# Tuning a nanobody against a RelE/ParE family toxin

The target was a type II toxin-antitoxin system RelE/ParE family toxin from Cytophagales.

Target sequence: MEKEETREYQVEFTPLSRYYFYEVLEYLYGLYPIGRAEQLADELEGMAQGLNYLPHRGKKEKWLSGREREYRFLLFNRTKRADIKIIYYIQENEGKVYVTDFFPTEMDIDKITGRSS

Starting nanobody, numbered sequentially rather than by an antibody scheme: QVQLVESGGRLVQTGGSLRLSCAASGDTLSILIMGWFRQAPGKEREFVAAILWRSGKTYYADSVAGRFTISRDNAKNTVALQMNSLKPEDTAIYYCAAIGRGPRLFDYDYWGQGTQVTVSS

Co-folded model of the target and the binder:
């Protein structure tokens, strides 16, 4: 119990997750004034960076089950339309969390499988 | 590293037009967003306009929408700000800024030194 609660992980963003973050930013610009969209983008990144602490709290991503990596997600639910999944996996032997996607939940779920590797 | 150099700021009359330019050099393939900010004396720096580098999509502050146009020159790694119908309240130092690859996902890491725009009555 206590051994996992005290560990700090290093959060890293894959190159594709950076690209998908900017697609989310464009999505937010379509919903909000620029200042509000940028505030939400900062909050979204902050939630992802918060995976440095207790990253096992994320739910397993069933649409990526059966893969060698165990993908998990946190749900960013601060927008007025679709929530955004922060998709990641934990590399315990390195003490790292790899964020692989920022996936809007209203997007066609079939696209989720090609975005995380 | 990305270096940004603004040009084109000068004195213009109310109602006039002015075009600012920003040239990017260095690791320009890492640029994700280019933007313009401005700061009037005694005020906080404020957002003016941005262009997403890959898609070309543009965004504007409400105070300049319809009067200012941000554009990019694909061949030269430059961004321009066309400013029309200028008002005295547009008087400010205008800064070019860029988001590129860095430790944060959303942070303007690169800034130019600024160019002065003065709009007289």
């Amino acid at each position: 119990m206590e051994k996992e609660e005290t560990r700090e992980y290093q959060v890293e963003f894959t190159p594709l997750s950076r690209y998908y973050f900017y697609e989310v930013l464009e999505y937010l610009y379509g919903l909000y004034p620029i200042g509000r969209a940028e505030q939400l983008a900062d909050e979204l990144e902050g939630m992802a960076q918060g995976l440095n602490y207790l990253p096992h709290r994320g739910k397993k991503e069933k649409w990526l089950s059966g893969r060698e990596r165990e993908y998990r997600f946190l749900l960013f639910n601060r927008t007025k339309r679709a929530d955004i999944k922060i998709i990641y996996y934990i590399q315990e032997n390195e003490g790292k969390v790899y964020v692989t996607d920022f996936f809007p939940t209203e997007m066609d779920i079939d696209k989720i499988t090609g975005r995380s590797s | 590293q990305v270096q940004l150099v603004e040009s084109g700021g000068r004195l213009v009359q109310t109602g006039g037009s002015l075009r600012l330019s920003c040239a990017a050099s260095g690791d320009t393939l890492s640029i994700l967003i280019m933007g313009w900010f401005r700061q009037a004396p005694g005020k906080e720096r404020e957002f003016v306009a941005a262009i997403l580098w890959r898609s070309g999509k543009t965004y504007y502050a409400d105070s300049v929408a319809g009067r200012f146009t941000i554009s990019r020159d694909n061949a030269k790694n430059t961004v321009a700000l066309q400013m029309n119908s200028l008002k005295p309240e547009d008087t400010a130092i205008y800064y070019c800024a860029a988001i590129g690859r860095g430790p944060r996902l959303f942070d303007y890491d690169y800034w130019g030194q600024g160019t002065q725009v003065t709009v007289s009555s």

All structures and binding effects described here were computed, not measured.

## 1. Position 52

The CDR2 substitution p.Leu52Asp came out behind the starting nanobody in the prediction. It exchanged a hydrophobic side chain for a short, negatively charged one. Neither sequence could be placed reliably on the toxin, so no contacts explained the difference.

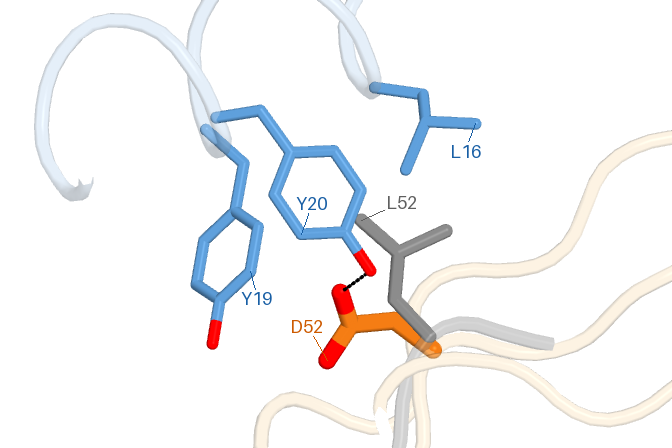
p.Leu52Asp near target Leu16, Tyr19 and Tyr20, with the old binder overlaid on the new pose, the old side chain gray, the new one orange and target residues blue. Here and below, any dashes link polar atoms that lie close in one sampled model; only those that persist from model to model count as bonds in the text.

## 2. Positions 59, 104 and 105

The predicted effect of p.Tyr59Ser/p.Arg104Ser/p.Leu105Met was negative. CDR2 lost an aromatic ring, while CDR3 lost a positive charge and exchanged leucine for the more flexible methionine. The binding mode remained unresolved, and the starting sequence stayed as the working design.

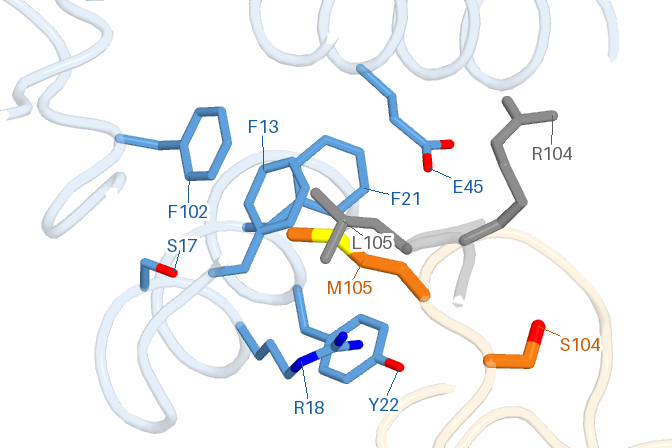
p.Arg104Ser and p.Leu105Met with target Phe13, Arg18, Phe21, Tyr22 and Glu45 among the residues drawn.

## 3. Position 32

In CDR1, p.Leu32Phe was predicted to improve binding. A well-defined complex emerged, with the new ring resting against Arg18 and Tyr22 on a target helix. Phenylalanine's flat face probably suited these neighbors better than branched leucine, since it can lie along both arginine and tyrosine. This variant became the working design.

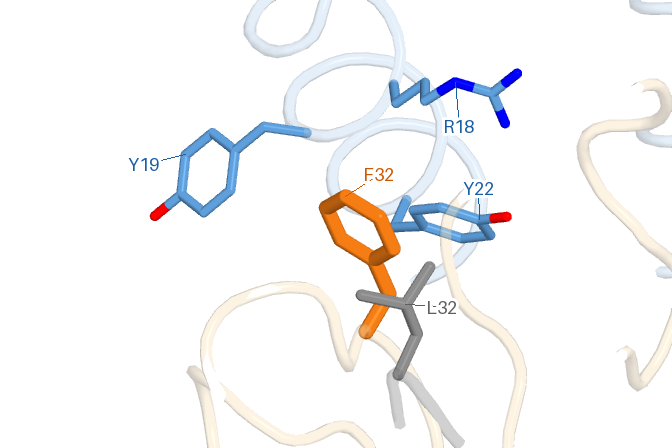
p.Leu32Phe beside target Arg18, Tyr19 and Tyr22.

## 4. Position 108

Enlarging a CDR3 aromatic with p.Tyr108Trp was computed to be unfavorable. Tyr108 had made no consistent contact with the toxin, and with tryptophan the nanobody's placement became uncertain. No lost contact at this position accounted for the result, and the substitution was set aside.

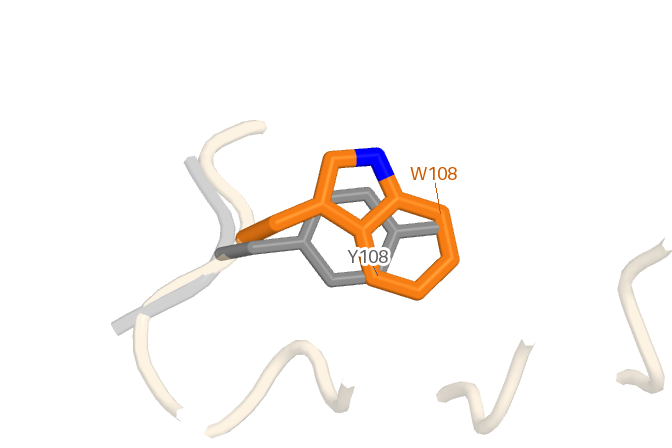
p.Tyr108Trp, with no target residue near enough to draw.

## 5. Position 33

The CDR1 substitution p.Ile33Ala was predicted to be strongly deleterious. Ile33 had leaned against target Tyr22, and cutting it back to a methyl group left no reliable complex. In this version of the interface, that hydrophobic contact may have helped hold the nanobody in place. Ile33 stayed.

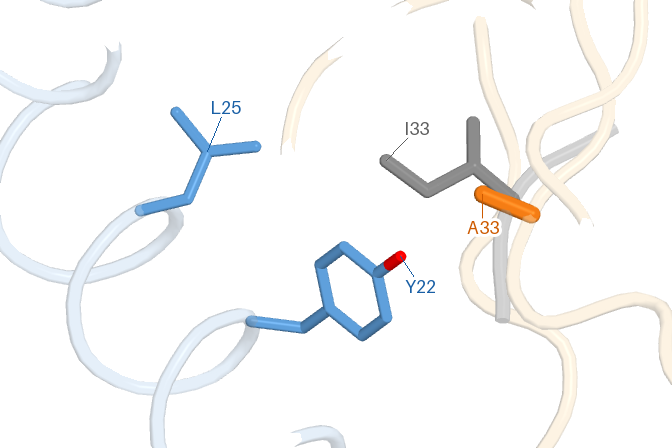
p.Ile33Ala beside target Tyr22 and Leu25.

## 6. Positions 55, 101 and 108

Together, p.Ser55Val/p.Arg101Ile/p.Tyr108Trp came out ahead in the prediction and were carried forward. In CDR2, Ser55 gave up a hydrogen bond to target Glu26, and in CDR3, Arg101 gave up a glancing contact with target Arg18, a like charge. Neither replacement engaged the toxin consistently. Trp108, however, now lay against target Tyr22 and hydrogen-bonded to Tyr29, as its large ring and indole NH allow.

The nanobody also settled into a different position. Framework Phe37 reached target Ile34, and framework Phe47 met Glu26 and Tyr29. Meanwhile, binder Phe32, Leu52 and Arg54 lost their contacts with target Tyr22, Glu26 and Tyr19, respectively. Trp108 alone had been unfavorable, so the gain apparently depended on one or both of its companions.

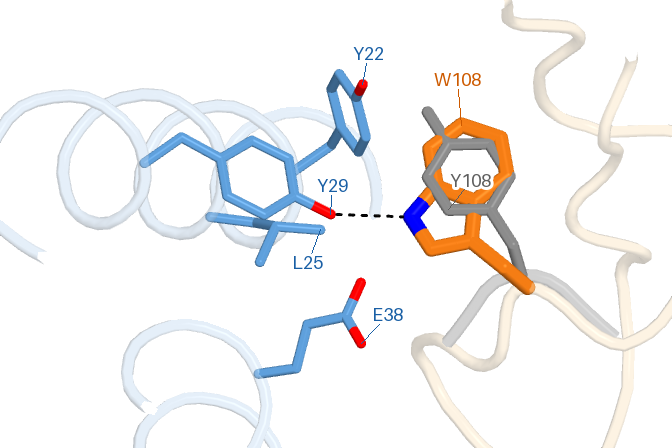
p.Tyr108Trp with target Tyr22, Leu25, Tyr29 and Glu38, the old binder overlaid on the new pose.

## 7. Position 102

With p.Gly102Asp in CDR3, the predicted effect was strongly negative. Binder Gly102 had hydrogen-bonded through its backbone to target Arg18, whereas the variant had no dependable binding mode. Aspartate might seem a natural partner for arginine, but glycine permits backbone angles that other residues find difficult, and the loop may have needed them. Glycine was retained.

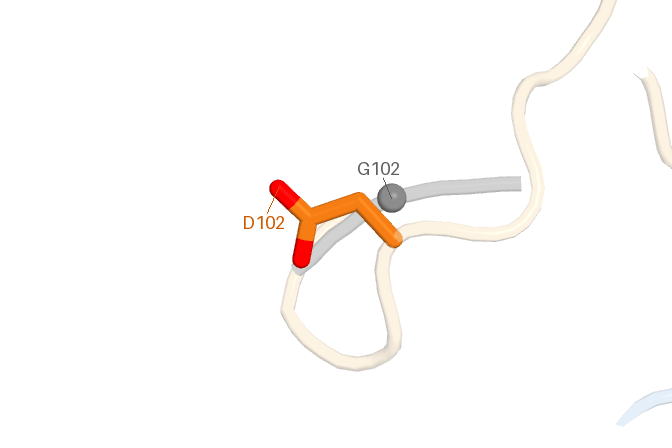
p.Gly102Asp, with no target residue within drawing range.

## 8. Position 33

Applied to the current working design, p.Ile33Ala was predicted to be beneficial and was kept. Ile33 had still touched target Tyr22. Ala33 made no lasting contact, but neighboring Phe32 regained its own contact with that tyrosine.

This reversed the result of variant 5. Plausibly, the repositioned interface, with Trp108 also on Tyr22, no longer depended on isoleucine, and removing its bulk made room for Phe32.

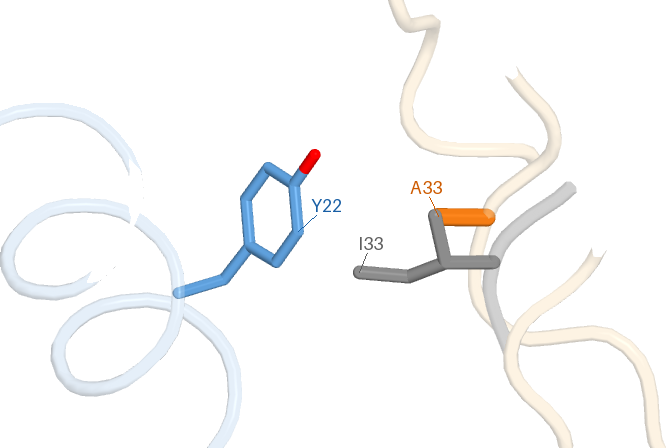
p.Ile33Ala beside target Tyr22.

## 9. Positions 52, 103 and 104

The combination p.Leu52Gln/p.Pro103Leu/p.Arg104Tyr fell far behind in the prediction and was dropped. Leu52 had nestled against target Tyr19 and Tyr22, Pro103 had grazed Glu45 and Gln49, and Arg104 had formed salt bridges with Asp42 and Glu45. The variant could not be positioned reliably. Added polarity at 52, lost rigidity at 103 and lost charge at 104 could not be separated as causes.

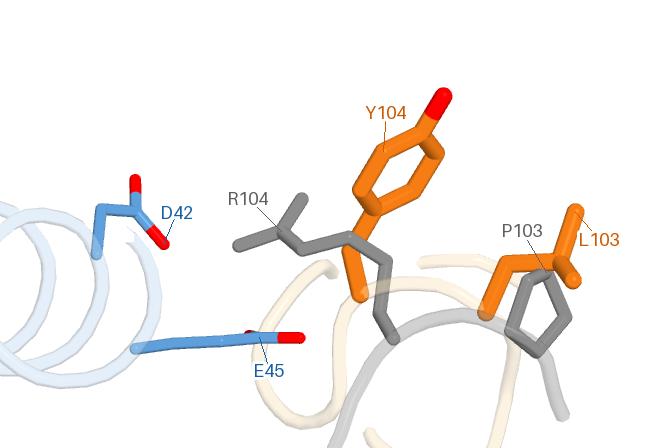
p.Pro103Leu and p.Arg104Tyr with target Asp42 and Glu45.

## 10. Position 57

In CDR2, p.Lys57Asn was predicted to impair binding severely. Lys57 had lain along target Tyr19 and formed a salt bridge with Glu23. Asparagine, shorter and uncharged, was probably unable to fill either role, and the complex lost definition. The working design kept lysine.

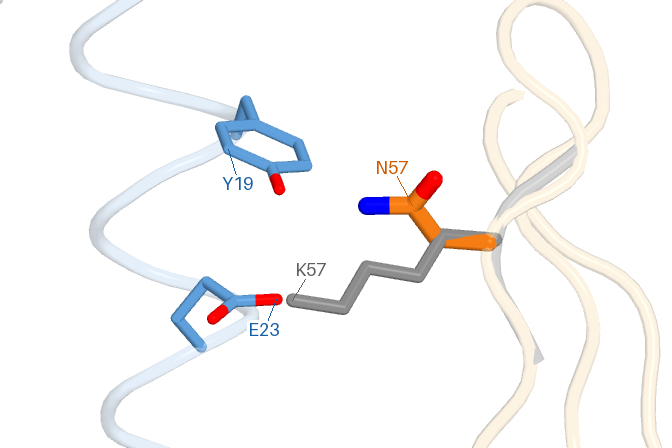
p.Lys57Asn with target Tyr19 and Glu23, the variant overlaid on the earlier design's pose.

## 11. Positions 32, 59 and 99

The variant p.Phe32Trp/p.Tyr59Arg/p.Ile99Ala was computed to be highly unfavorable and was discarded. All three original residues, one from each CDR, had touched target Tyr22. Phe32 had also met Arg18, while Tyr59 had covered Glu23 and Glu26 and hydrogen-bonded to Glu23. Although arginine could in principle pair with those glutamates, no convincing complex formed. Disturbing so much around Tyr22 at once may have been the problem.

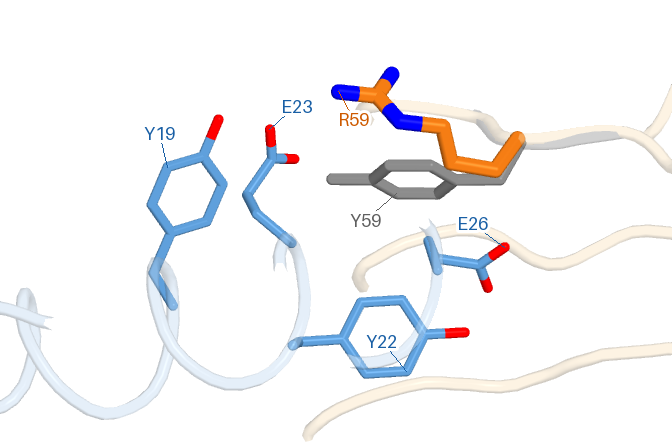
p.Tyr59Arg with target Tyr19, Tyr22, Glu23 and Glu26, the variant overlaid on the earlier design's pose.

## 12. Position 107

The predicted effect of p.Asp107Pro in CDR3 was positive, and it joined the working design. Asp107 had sat close to target Asp42, placing like charges together. Proline made no persistent target contact, but it probably relieved that repulsion and may have stiffened the loop. Next door, Phe106 gained a backbone hydrogen bond to target Glu45. Framework Glu44 also came against target Ile34 and hydrogen-bonded to the backbone of Gly35.

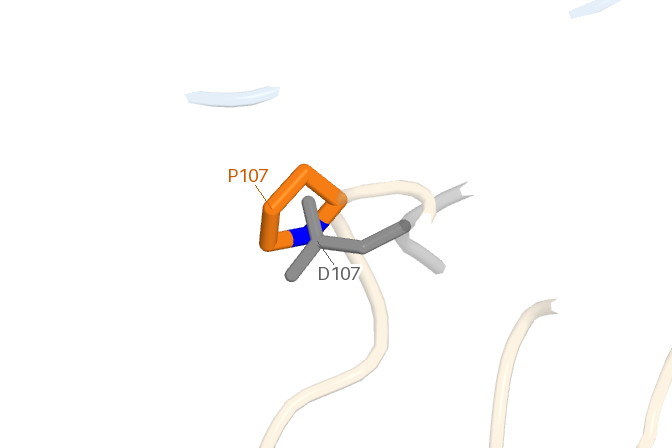
p.Asp107Pro, with no target residue close enough to show.

## 13. Position 52

In the prediction, p.Leu52Phe came out far behind. Leucine had fitted against target Tyr19 and Tyr22, but phenylalanine met Glu26 and Tyr29 instead as the nanobody moved. Binder Phe32, Phe47 and Lys57 picked up contacts with target Tyr19, Ile34 and Glu26, respectively. However, framework Phe37 and Glu44 lost Ile34, and the bond to Gly35 disappeared. The ring seemed too bulky for the original site, and Leu52 remained.

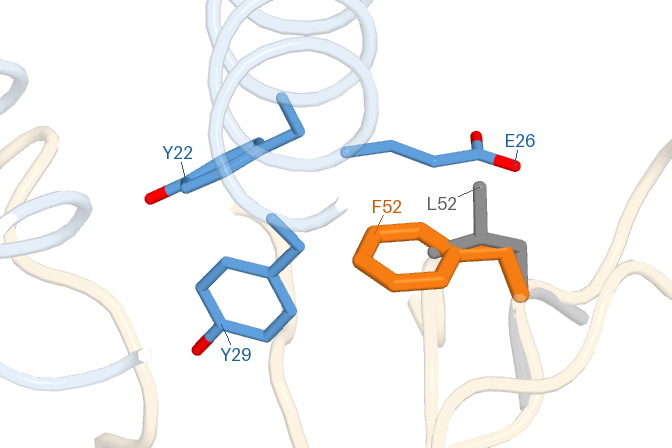
p.Leu52Phe with target Tyr22, Glu26 and Tyr29, the old binder overlaid on the new pose.

## 14. Position 104

The CDR3 substitution p.Arg104Phe was predicted to be neutral. Arg104 had offered salt bridges to target Asp42 and Glu45, close packing with Glu45 and a backbone hydrogen bond to Arg18. Phenylalanine preserved only the packing. The salt bridges therefore seemed to add little overall, perhaps because charged groups must shed water to pair. With nothing gained, arginine stayed.

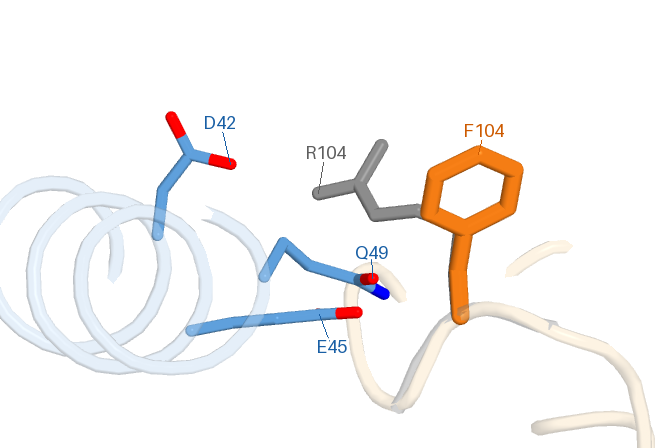
p.Arg104Phe with target Asp42, Glu45 and Gln49.

## 15. Position 104

Likewise, p.Arg104His made essentially no difference to predicted binding. Histidine replaced arginine's contacts with hydrogen bonds to target Glu45 and Gln49. Together with the phenylalanine result, this suggested that the position could engage Glu45 through quite different chemistries. The working design was unchanged.

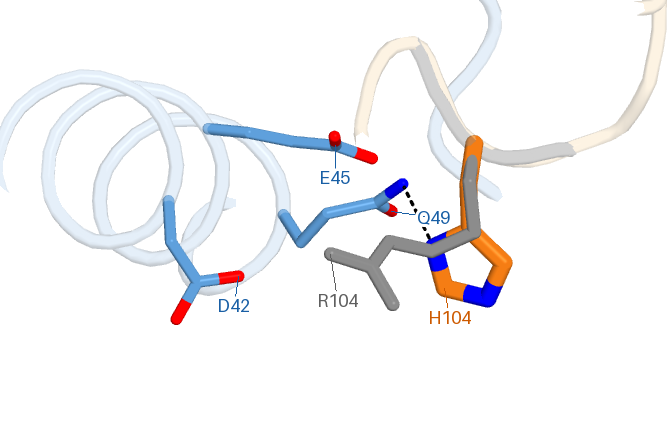
p.Arg104His with target Asp42, Glu45 and Gln49.

## 16. Positions 32, 59 and 104

Though chemically conservative, p.Phe32Tyr/p.Tyr59Phe/p.Arg104Lys was predicted to be strongly deleterious. Tyr32 hydrogen-bonded to the backbone of target Arg18 and lay against Arg18 and Tyr19, leaving Tyr22. Phe59 kept the ring contacts of Tyr59 but, lacking a hydroxyl, lost the hydrogen bond to Glu23. Lys104 only brushed target Arg18, Glu45 and Gln49.

Binder Lys57 also lost its hold on target Tyr19, which Val55 now touched. The tolerance already seen at 104 made the aromatic substitutions likelier causes, though neither was isolated. None of the three was kept.

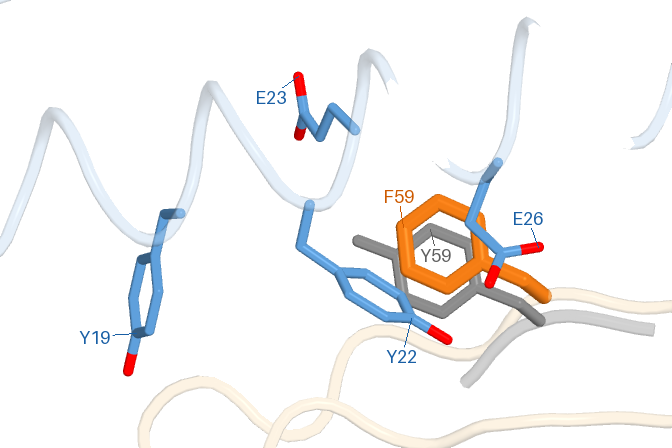
p.Tyr59Phe with target Tyr19, Tyr22, Glu23 and Glu26.

## 17. Position 32

Introducing a charge with p.Phe32Glu was computed to be very unfavorable. Glu32 formed a salt bridge with target Arg18 and still touched Tyr22. Elsewhere, Val55 gained contact with target Tyr19 and Leu105 a backbone hydrogen bond to Tyr22. But Tyr59 slipped off Tyr22, and Arg104 lost its backbone bond to Arg18 and its packing against Glu45. The ion pair apparently could not replace the ring's broad face, so Phe32 stayed.

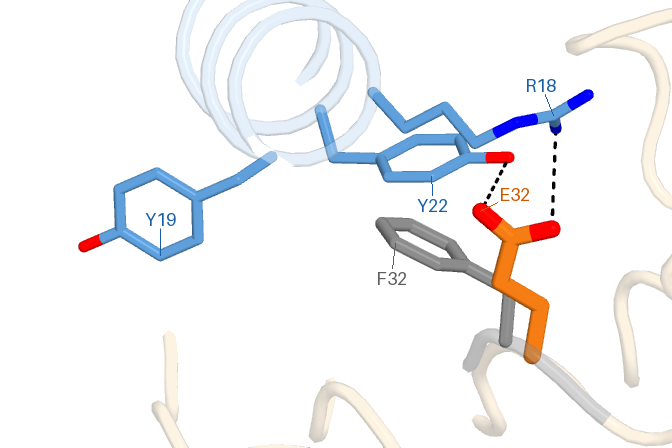
p.Phe32Glu beside target Arg18, Tyr19 and Tyr22.

## The resulting design

The best design overall was variant 12, which carried p.Leu32Phe/p.Ile33Ala/p.Ser55Val/p.Arg101Ile/p.Asp107Pro/p.Tyr108Trp. It came out far ahead of the start in the prediction, with a confidently modelled interface.

Final sequence: QVQLVESGGRLVQTGGSLRLSCAASGDTLSIFAMGWFRQAPGKEREFVAAILWRVGKTYYADSVAGRFTISRDNAKNTVALQMNSLKPEDTAIYYCAAIGIGPRLFPWDYWGQGTQVTVSS

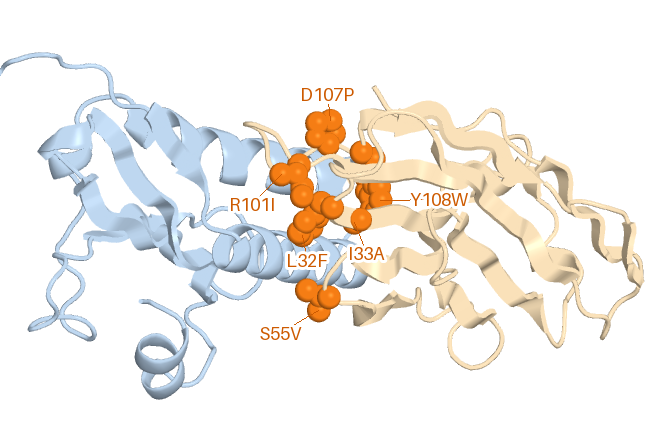
The whole final complex, with the target pale blue, the binder pale orange and side chains that differ from the start as orange spheres.

## What this target wants from a binder

The predictions favored a hydrophobic cluster around target Tyr22, formed by binder Phe32, Leu52, Tyr59, Ile99 and Trp108. Shape mattered: position 32 did best with phenylalanine and 52 with leucine. Small Ala33 and large Trp108 helped only in the right sequence context.

Beside this cluster, the models favored a long, positive side chain at binder 57 to span target Tyr19 and Glu23, with Tyr59 also hydrogen-bonding to Glu23. In CDR3, they favored glycine at 102, whose backbone met target Arg18, and uncharged proline at 107. Position 104 accepted arginine, phenylalanine or histidine.

Other parts of the interface were never substituted individually. Binder Leu105 sat among target Phe13, Arg18, Phe21, Glu45 and Phe102, and binder Phe106 against Phe21, Leu25, Glu38, Ala41 and Asp42, suggesting sites for bulky hydrophobic residues. Framework Phe37, Glu44 and Phe47 extended the interface across target Glu26, Tyr29, Ile34 and Gly35.

The predictions argued against an acidic residue near target Asp42, aspartate at binder 102, a short neutral residue at 57, and aspartate or phenylalanine at 52. They also disfavored trading the ring at 32 for a salt bridge.